# Mutating a minibinder against a class II aldolase/adducin family protein

The target was a class II aldolase/adducin family protein from Bacillota, possibly a single domain of it.

Target sequence: MKDLQTLKEAYEGLEKEGYVIGELGAVTICTDGEVVGYPQAVGGCVSGEVMINMHSPYVLALSCLGEDLPCITNQMLSVIGGKVSYSKESGVNAMLVSNDGAVCYGKSIEEAVLCCKVLERAAMVYLTLAPFGDAKEVK

Starting binder: MSKKEAKRILVEAMREALRRNGVKNIPEDVDVDDDDDGDNDDIQELAILFVENATKTEIVSFHRLAALLLQ

The two are predicted to dock like this:
Amino acid sequence: MKDLQTLKEAYEGLEKEGYVIGELGAVTICTDGEVVGYPQAVGGCVSGEVMINMHSPYVLALSCLGEDLPCITNQMLSVIGGKVSYSKESGVNAMLVSNDGAVCYGKSIEEAVLCCKVLERAAMVYLTLAPFGDAKEVK
Amino acid sequence: MSKKEAKRILVEAMREALRRNGVKNIPEDVDVDDDDDGDNDDIQELAILFVENATKTEIVSFHRLAALLLQ
């Protein structure tokens, strides 16, 4: 999956669904120390990972609040792995970026894209719950 | 407007959106009393269902309504 055309198609699919904006996001793959990205590679990708820098509306809004996203949906638990903070946590496939959306991770483009979808939905739930008090983590 | 009244209006807005989109088994007994004991679980289930089934326009409208009612 190092083919630049494959990365471009993935990026265009993300843009069509609103997860990236223009050329401001990225899909980055690191394989055996070789890094490839579209529209360009972004740092922080480790060997064997796909990394997506995303700016969907609710993830972006959440990133401006300085708050962690508690693990509030079963999809979040199974796909992302837990609470999403502003540091890369072991076993968690997403990280918030202060005032700049989030980074999602996977072992394939498909897994990383699924993380983006699950993260935006969880951010919507979190922000929908704000008037009612603290969201509750799944167990 | 009181927080209790605002919460009640917001809960009903979510339910109305779900009915409009044909969702069955909408949580009906969501109590928004100011004391909040035990009620957040029902509200959280409703919010998850709302985000999963409402249109983008309905979700944006909910957030605009919440901002108006709670300012």
């Amino acid at each position: 999956m190092k083919d630049l055309q494959t990365l471009k198609e993935a990026y265009e699919g993300l843009e069509k669904e609103g997860y990236v904006i223009g050329e401001l996001g990225a899909v980055t793959i690191c394989t055996d120390g070789e890094v490839v990205g579209y529209p360009q590679a972004v740092g922080g990708c480790v060997s064997g990972e796909v990394m997506i820098n995303m700016h969907s509306p609710y993830v972006l809004a959440l990133s401006c609040l300085g708050e962690d996203l508690p693990c509030i949906t079963n999809q979040m638990l199974s796909v992302i792995g837990g609470k999403v903070s502003y540091s890369k946590e072991s076993g968690v496939n997403a990280m918030l970026v202060s005032n700049d959306g989030a980074v999602c991770y996977g072992k394939s483009i498909e897994e990383a894209v699924l993380c983006c979808k699950v993260l935006e939905r969880a951010a919507m739930v979190y922000l929908t719950l704000a008037p009612f008090g603290d969201a509750k983590e799944v167990k | 407007m009181s927080k209790k009244e605002a919460k009640r209006i917001l809960v009903e807005a979510m339910r109305e959106a779900l009915r409009r989109n044909g969702v069955k088994n909408i949580p009906e007994d969501v109590d928004v009393d100011d004391d909040d004991d035990g009620d957040n679980d029902d509200i959280q289930e409703l919010a998850i269902l709302f985000v999963e089934n409402a249109t983008k326009t309905e979700i944006v409208s909910f957030h605009r309504l919440a901002a108006l009612l709670l300012q």

All structures and binding effects here are computed predictions, not measurements.

## Helix 2 and its neighbours

Together, Q44R and V51L were predicted to make the binder far less sticky toward the target. Both positions lay on the binder's second helix. Gln44 had hydrogen-bonded to the target backbone at Ile72 and Lys136 while resting against Leu129 and Lys136. Arginine kept the hydrogen bonds but stopped packing against Lys136, and Leu51 met the target's Met124 and Val125 as valine had.

Elsewhere, binder Glu52 gained a salt bridge to target Arg121, but binder Asp41 lost its bridge to Lys136, and binder Ile48 and Phe50 came away from Thr73 and Thr128, respectively. The larger side chains may have unseated the helix, or the new positive charge may have sat poorly beside Lys136. The starting sequence remained the working design.

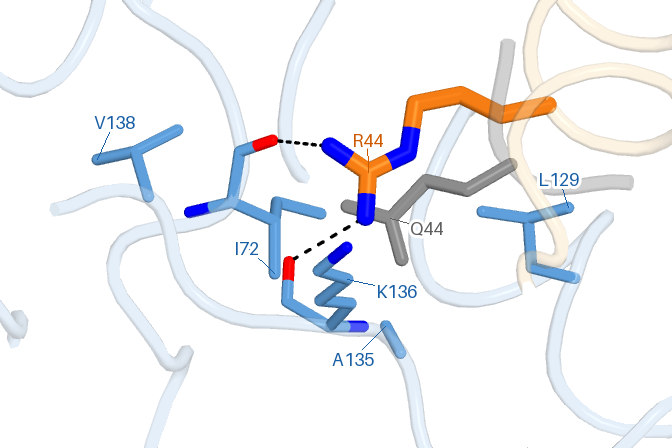
Q44R is shown with target Ile72, Leu129, Ala135, Lys136 and Val138, with the old side chain in gray, the new one in orange and target residues in blue. Throughout, dashed lines are the polar contacts of just the one model drawn; the description keeps to bonds found in a majority of the models.

The mutant with M14D and A47I was predicted to weaken binding. Met14, on binder helix 1, had lain against target Phe132, whereas aspartate made no lasting contact. On helix 2, Ile47 added the target's Val125 and Phe132 to alanine's partners, Thr128 and Leu129. Binder Phe62 reached Phe132 and His63 gained a hydrogen bond to target Tyr58, but binder Leu10 left Pro131 and His63 left Leu127. A short, charged side chain is a poor cover for an aromatic ring, although crowding at position 47 could also have contributed. The pair was dropped.

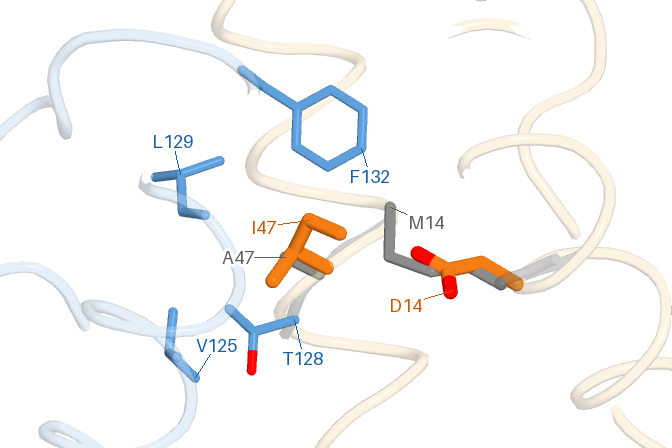
A47I and M14D are shown with target Val125, Thr128, Leu129 and Phe132.

For E12D, R15Q and D36P, predicted affinity stayed about level. Binder positions 12 and 15 were on helix 1 and position 36 was in a loop. None held a steady contact with the target before or after mutation, which probably explained the tolerance. The working design was unchanged.

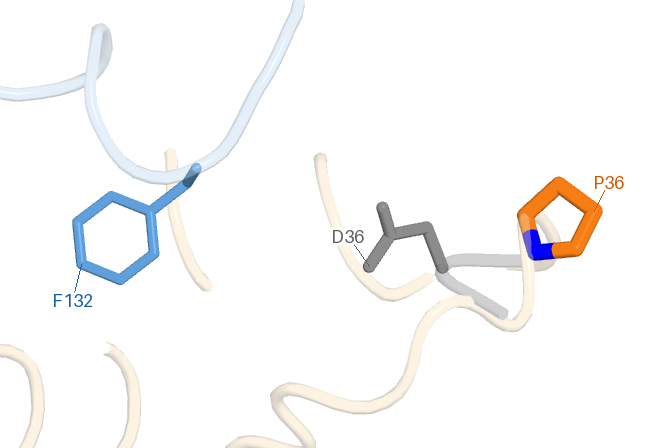
D36P is shown with target Phe132.

In the models, L10M, I43V and H63S made the binder less sticky. Met10 kept leucine's contacts with target Pro131 and Phe132, and Val43, on helix 2, still met Phe132. The clearest change was on helix 3, where His63 had nestled against the target's Tyr58, Leu127 and Thr128 and hydrogen-bonded to Thr128. Serine only grazed Tyr58, although binder Ile59 picked up target Met124. Histidine offers both a flat ring and polar nitrogens, and serine was probably too short to replace it. The mutations were not tested singly, and none was kept.

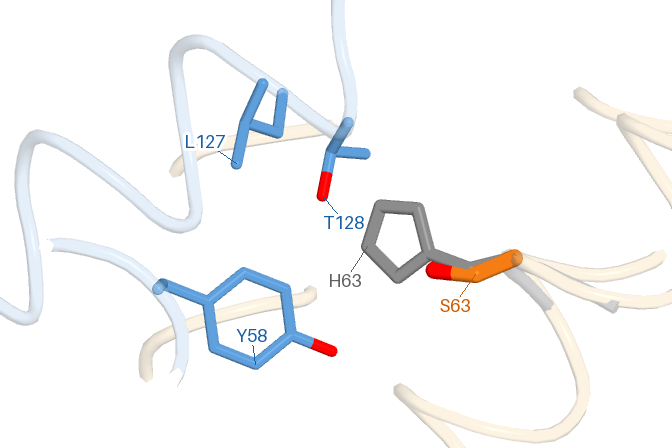
H63S is shown with target Tyr58, Leu127 and Thr128.

## The target surface from Thr128 to Lys136

The combination of I43R, Q44E and K56H was predicted to weaken binding greatly. Binder Arg43 still lay against target Phe132, but brought a charge to a hydrophobic contact. Glu44 held on to the target's Leu129 and Lys136, including the backbone hydrogen bond to Lys136, and lost the bond to Ile72. This fitted the chemistry, since glutamine's amide can donate a hydrogen bond and glutamate's carboxylate cannot. On helix 3, His56 gave up lysine's faint contact with target Glu17, and binder Leu10 also slipped off Pro131. The mutant was set aside.

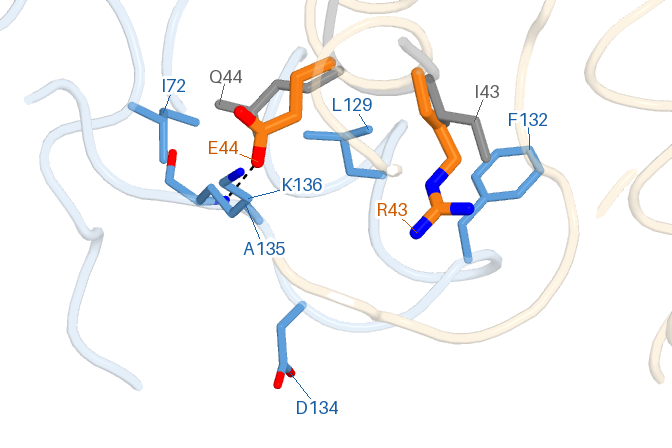
Q44E and I43R are shown with target Ile72, Leu129, Phe132, Asp134, Ala135 and Lys136.

With D35E, N40I and F62Y, predicted affinity went up. Binder position 35, in a loop, had no steady target contact in either form. On helix 2, Asn40 had touched only target Lys136, while isoleucine reached Phe132 as well. On helix 3, Tyr62 preserved phenylalanine's packing against target Thr128 and added a hydrogen bond to that residue's backbone. Extra hydrophobic cover and a well-placed hydroxyl were both plausible sources of the gain, though their shares could not be separated. This mutant became the working design.

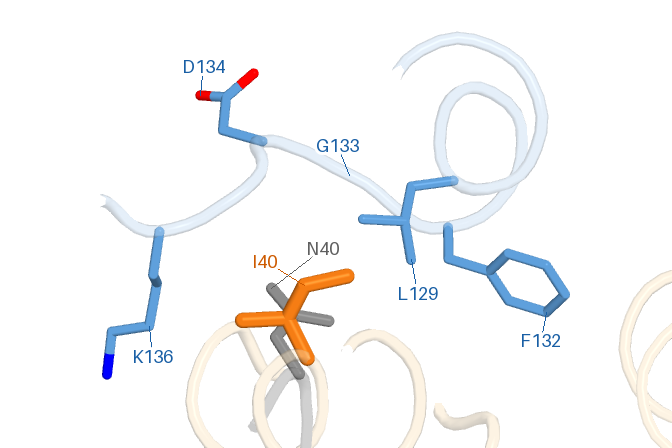
N40I is shown with target Leu129, Phe132, Gly133, Asp134 and Lys136.

L10F with Q44M left the modelled binder much less sticky than the working design. Binder Phe10 met the target's Pro131 and Phe132 just as leucine had. Met44 packed against target Ile72 and Leu129, but lost glutamine's backbone hydrogen bonds and its packing against Ala135 and Lys136. Binder Ile40 also parted from Phe132, and Val51 from target Arg121. Methionine is roughly as long as glutamine but lacks the amide, so it may have covered backbone groups without satisfying them. Neither mutation was retained.

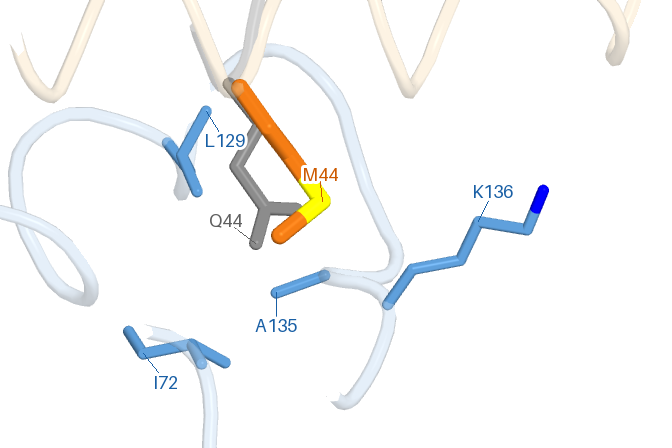
Q44M is shown with target Ile72, Leu129, Ala135 and Lys136.

The helix 2 mutations I40A, D41N and F50Q were together predicted to weaken binding. Ala40 lost target Phe132 and only brushed Lys136. Neutral Asn41 could not form aspartate's salt bridge and likewise scarcely reached Lys136, while Gln50 retained little of phenylalanine's contact with target Thr128. Binder His63 lost its hydrogen bond to Thr128, although Ile59 gained target Met124. Each mutation thinned the interface, so the cost may have been shared. The working design stayed in place.

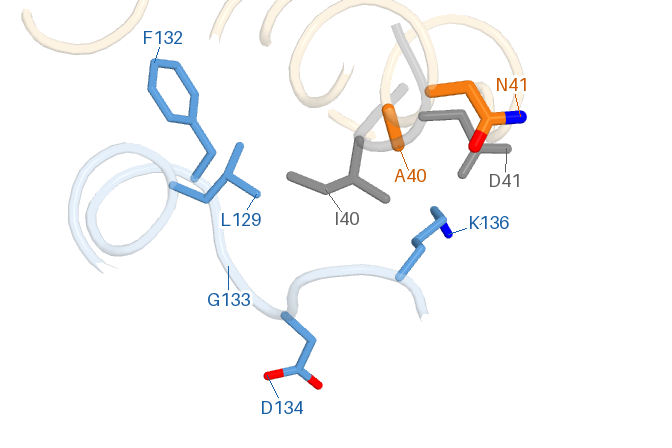
I40A and D41N are shown with target Leu129, Phe132, Gly133, Asp134 and Lys136.

For L10F paired with I43V, predicted affinity went down. Binder Phe10 still touched the target's Pro131 and Phe132, and Val43 kept isoleucine's partners, Leu129 and Phe132, so the contacts did not explain the result. The pair was discarded. Its loss was smaller than that of L10F with Q44M on the same background, suggesting that replacing Gln44 cost more than trimming Ile43.

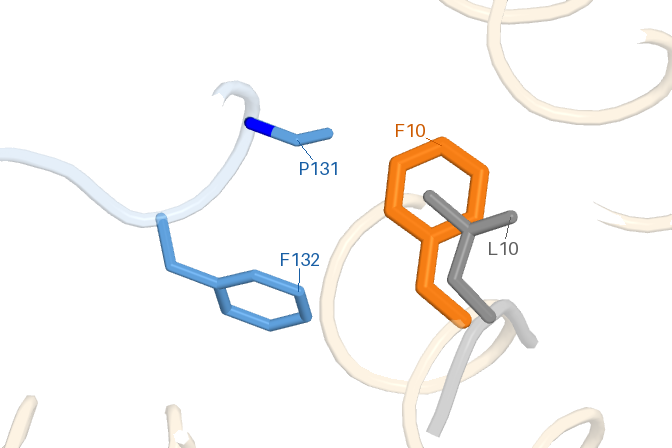
L10F is shown with target Pro131 and Phe132.

## Helix 3 and the adjoining contacts

D41W, A47L and H63I were predicted to make the binder far less sticky. The modelled binder had no reliable placement on the target, so its new contacts could not be described. The mutations removed the charge that paired with target Lys136, enlarged the small residue facing Thr128 and Leu129, and took away the histidine that hydrogen-bonded to Thr128. Any of these could have disturbed the fit, and none was carried forward.

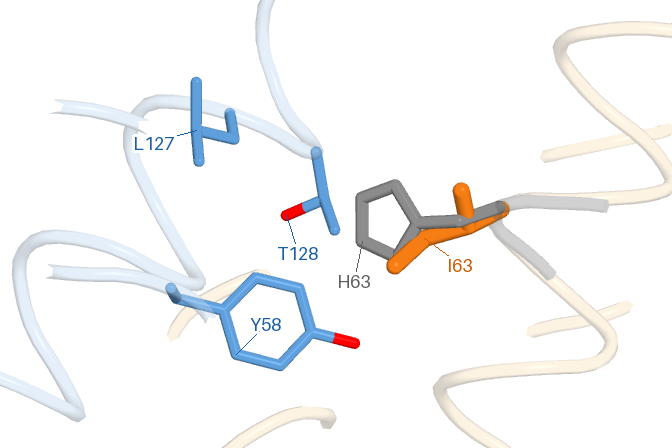
H63I is shown with target Tyr58, Leu127 and Thr128.

The mutant carrying V11A, Y62L and H63V was predicted to weaken binding sharply. Again, the binding arrangement was too uncertain to interpret. In the working design, binder Val11 had touched target Phe132 from helix 1, and both Tyr62 and His63 had packed against and hydrogen-bonded to Thr128. Leucine and valine side chains cannot form such bonds, suggesting that hydrophobicity alone was not enough there. The working design was kept.

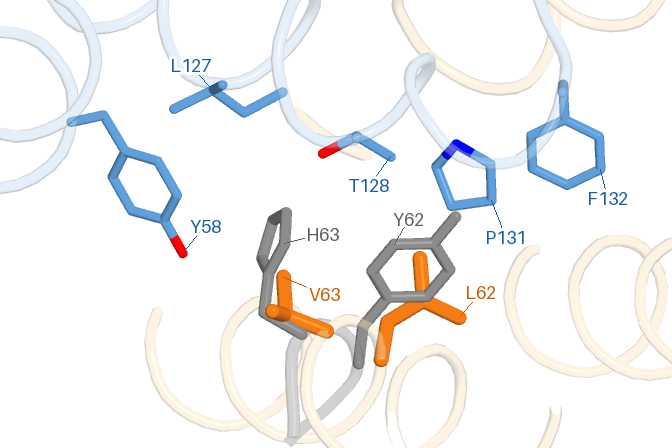
H63V and Y62L are shown with target Tyr58, Leu127, Thr128, Pro131 and Phe132.

With I43Y, I48V and A66Y, computed affinity fell. Binder Tyr43 kept target Phe132 but lost Leu129, and the shorter Val48 kept Val125 but lost Thr73. On helix 3, Tyr66 lay against target Pro131, which alanine had hardly reached. However, binder Leu70 lost Pro131 and Ala47 lost Leu129. The new ring seemed to replace an existing contact while helix 2 loosened, and the mutant was dropped.

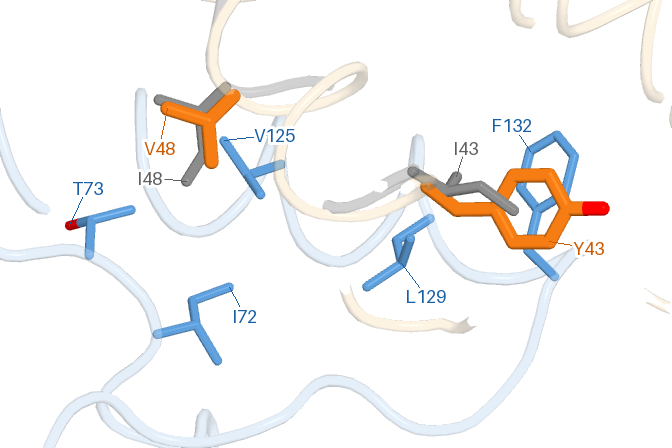
I48V and I43Y are shown with target Ile72, Thr73, Val125, Leu129 and Phe132.

K7Y, D37G and I40M together made the binder less sticky in the models. On helix 1, Tyr7 kept lysine's contact with target Phe132 and added packing and a backbone hydrogen bond at Pro131. On helix 2, Gly37 formed a backbone-to-backbone hydrogen bond with Phe132, where aspartate had held no steady contact. Met40 added target Gly133 to Phe132 and Lys136, while binder Leu10 lost Pro131. These mostly richer contacts did not account for the decline, though glycine's flexibility may have destabilized the helix. The mutations were not adopted.

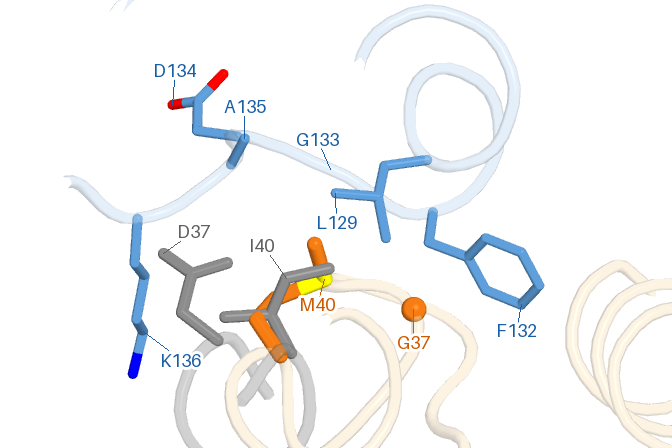
I40M and D37G are shown with target Leu129, Phe132, Gly133, Asp134, Ala135 and Lys136.

The helix 3 mutations I59F, Y62H and H63Y were predicted to weaken binding severely. Binder Phe59 kept isoleucine's contact with target Tyr58 and added Met124. Neither His62 nor Tyr63 engaged the target steadily, so their hydrogen bonds to Thr128 vanished, and binder Phe50 left Thr128 too. Both positions still carried polar rings, suggesting that the exact reach of each mattered, unless the bulkier Phe59 had displaced them. The working design stayed as it was.

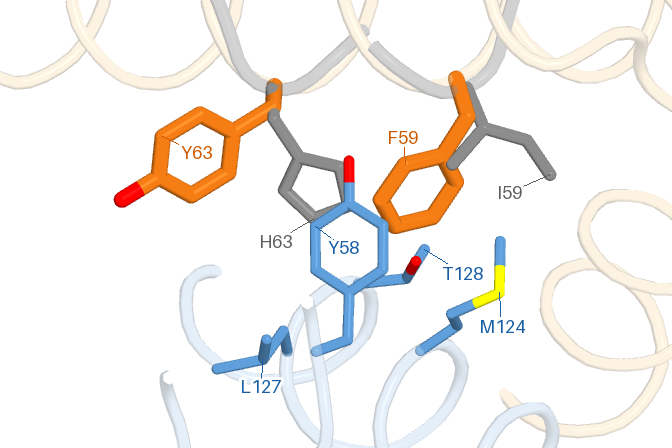
H63Y and I59F are shown with target Tyr58, Met124, Leu127 and Thr128.

## Positions across helices 2 and 3

For D41E and V60A, predicted affinity rose. Binder Glu41 still packed against target Lys136, though without aspartate's salt bridge. Ala60, on helix 3, only skimmed target Tyr58, as valine had. Elsewhere, binder Lys56 gained a hydrogen bond to the backbone of target Glu17. The mutated residues' own contacts did not explain the gain. Both new residues favor helices more than those they replaced, which may have helped the binder settle. This mutant became the working design.

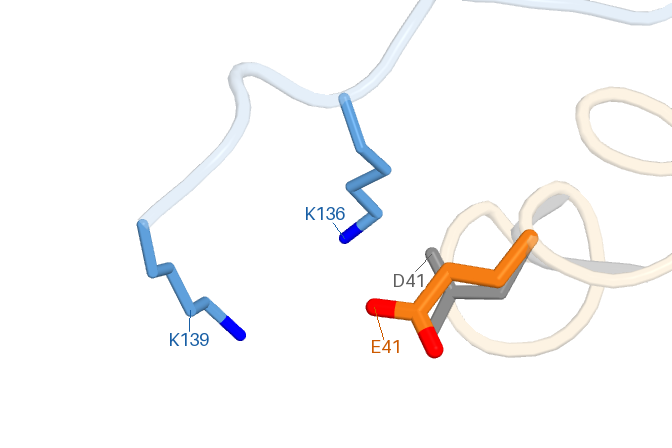
D41E is shown with target Lys136 and Lys139.

D37L, A47F and V51T were predicted to leave the binder much less sticky. Binder Leu37 removed a negative charge near target Asp134 and touched Phe132. Phe47 also reached Phe132, in addition to Thr128 and Leu129. Thr51 kept the backbone hydrogen bond with target Arg121 and the contacts with Met124 and Val125, but no longer packed against Arg121.

Binder Glu41 gained a salt bridge to Lys136 and His63 a hydrogen bond to Tyr58, yet binder Leu10, Met14 and Ile43 lost Pro131, Phe132 and Leu129, respectively. As isoleucine and leucine may have done earlier, phenylalanine at position 47 possibly crowded its neighbours off the target. The mutant was discarded.

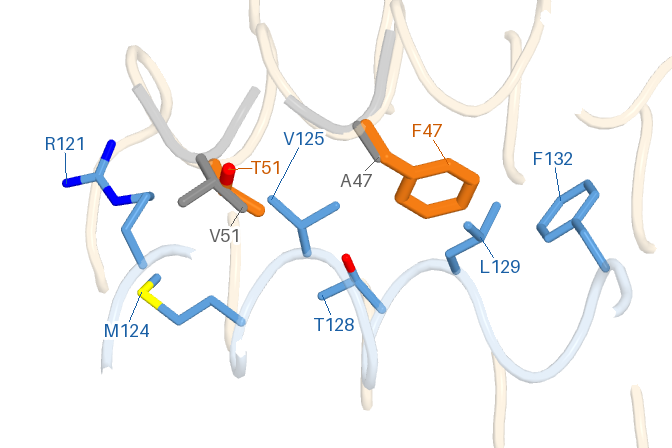
V51T and A47F are shown with target Arg121, Met124, Val125, Thr128, Leu129 and Phe132.

D39S, L68K and L70F were predicted to leave binding essentially unchanged. Binder positions 39, on helix 2, and 68, on helix 3, had no steady target contact in either form. Phe70 rested on target Pro131 as leucine had, suggesting room for either hydrophobic side chain. Binder Glu52 gained packing against target Arg121, while Val51 lost its backbone hydrogen bond there. The working design was retained.

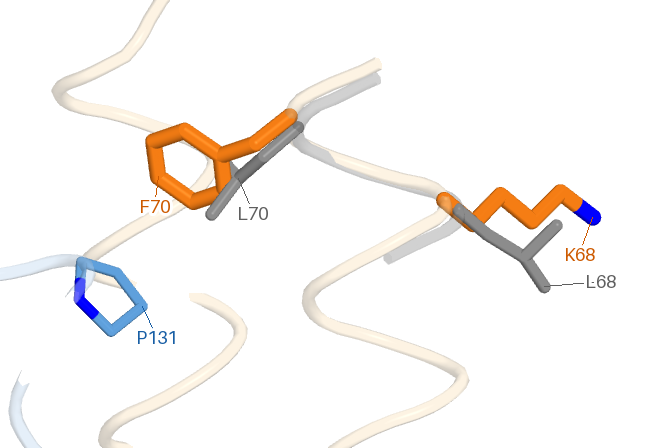
L70F and L68K are shown with target Pro131.

## What the predictions favor

The best design carried D35E, N40I, D41E, V60A and F62Y. It was predicted to bind far better than the starting binder, with a confidently modelled interface.

Final binder: MSKKEAKRILVEAMREALRRNGVKNIPEDVDVDDEDDGDIEDIQELAILFVENATKTEIASYHRLAALLLQ

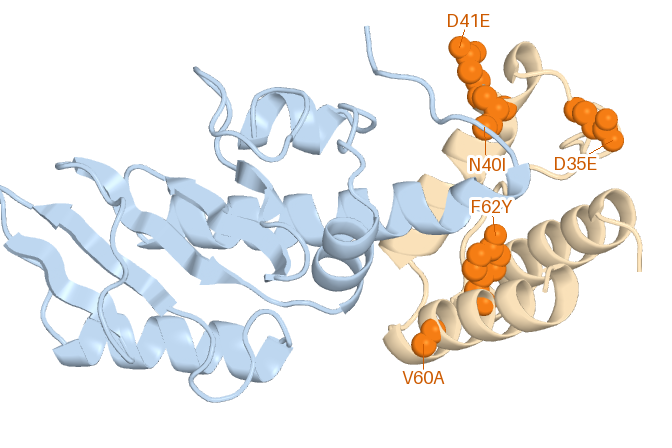
The whole final complex is shown with the target in pale blue, the binder in pale orange and the side chains that differ from the start as orange spheres.

Because mutations came in groups, preferences at single positions remained inferences. The predictions favored a hydrophobic cover over the target's Leu129, Pro131 and Phe132, supplied mainly by binder Leu10, Val11, Met14, Ile40, Ile43 and Leu70. Further along helix 2, they favored a small Ala47 against Thr128 and Leu129, an aromatic Phe50 on Thr128, and branched aliphatic Ile48 and Val51 around Val125.

The favored polar contacts were specific. Binder Gln44 offered a neutral amide to the target backbone at Ile72 and Lys136, and Tyr62 and His63 combined ring packing with hydrogen bonds to Thr128. Glutamate at binder position 41 suited Lys136 even without a salt bridge.

The predictions argued against replacing binder Gln44, Tyr62 or His63, enlarging Ala47, or putting charges at positions 14 and 43 beside target Phe132. Added contacts often accompanied weaker predicted binding when established ones were lost, whereas positions with no steady target contact, such as 12, 15, 36, 39 and 68, tolerated the changes tried.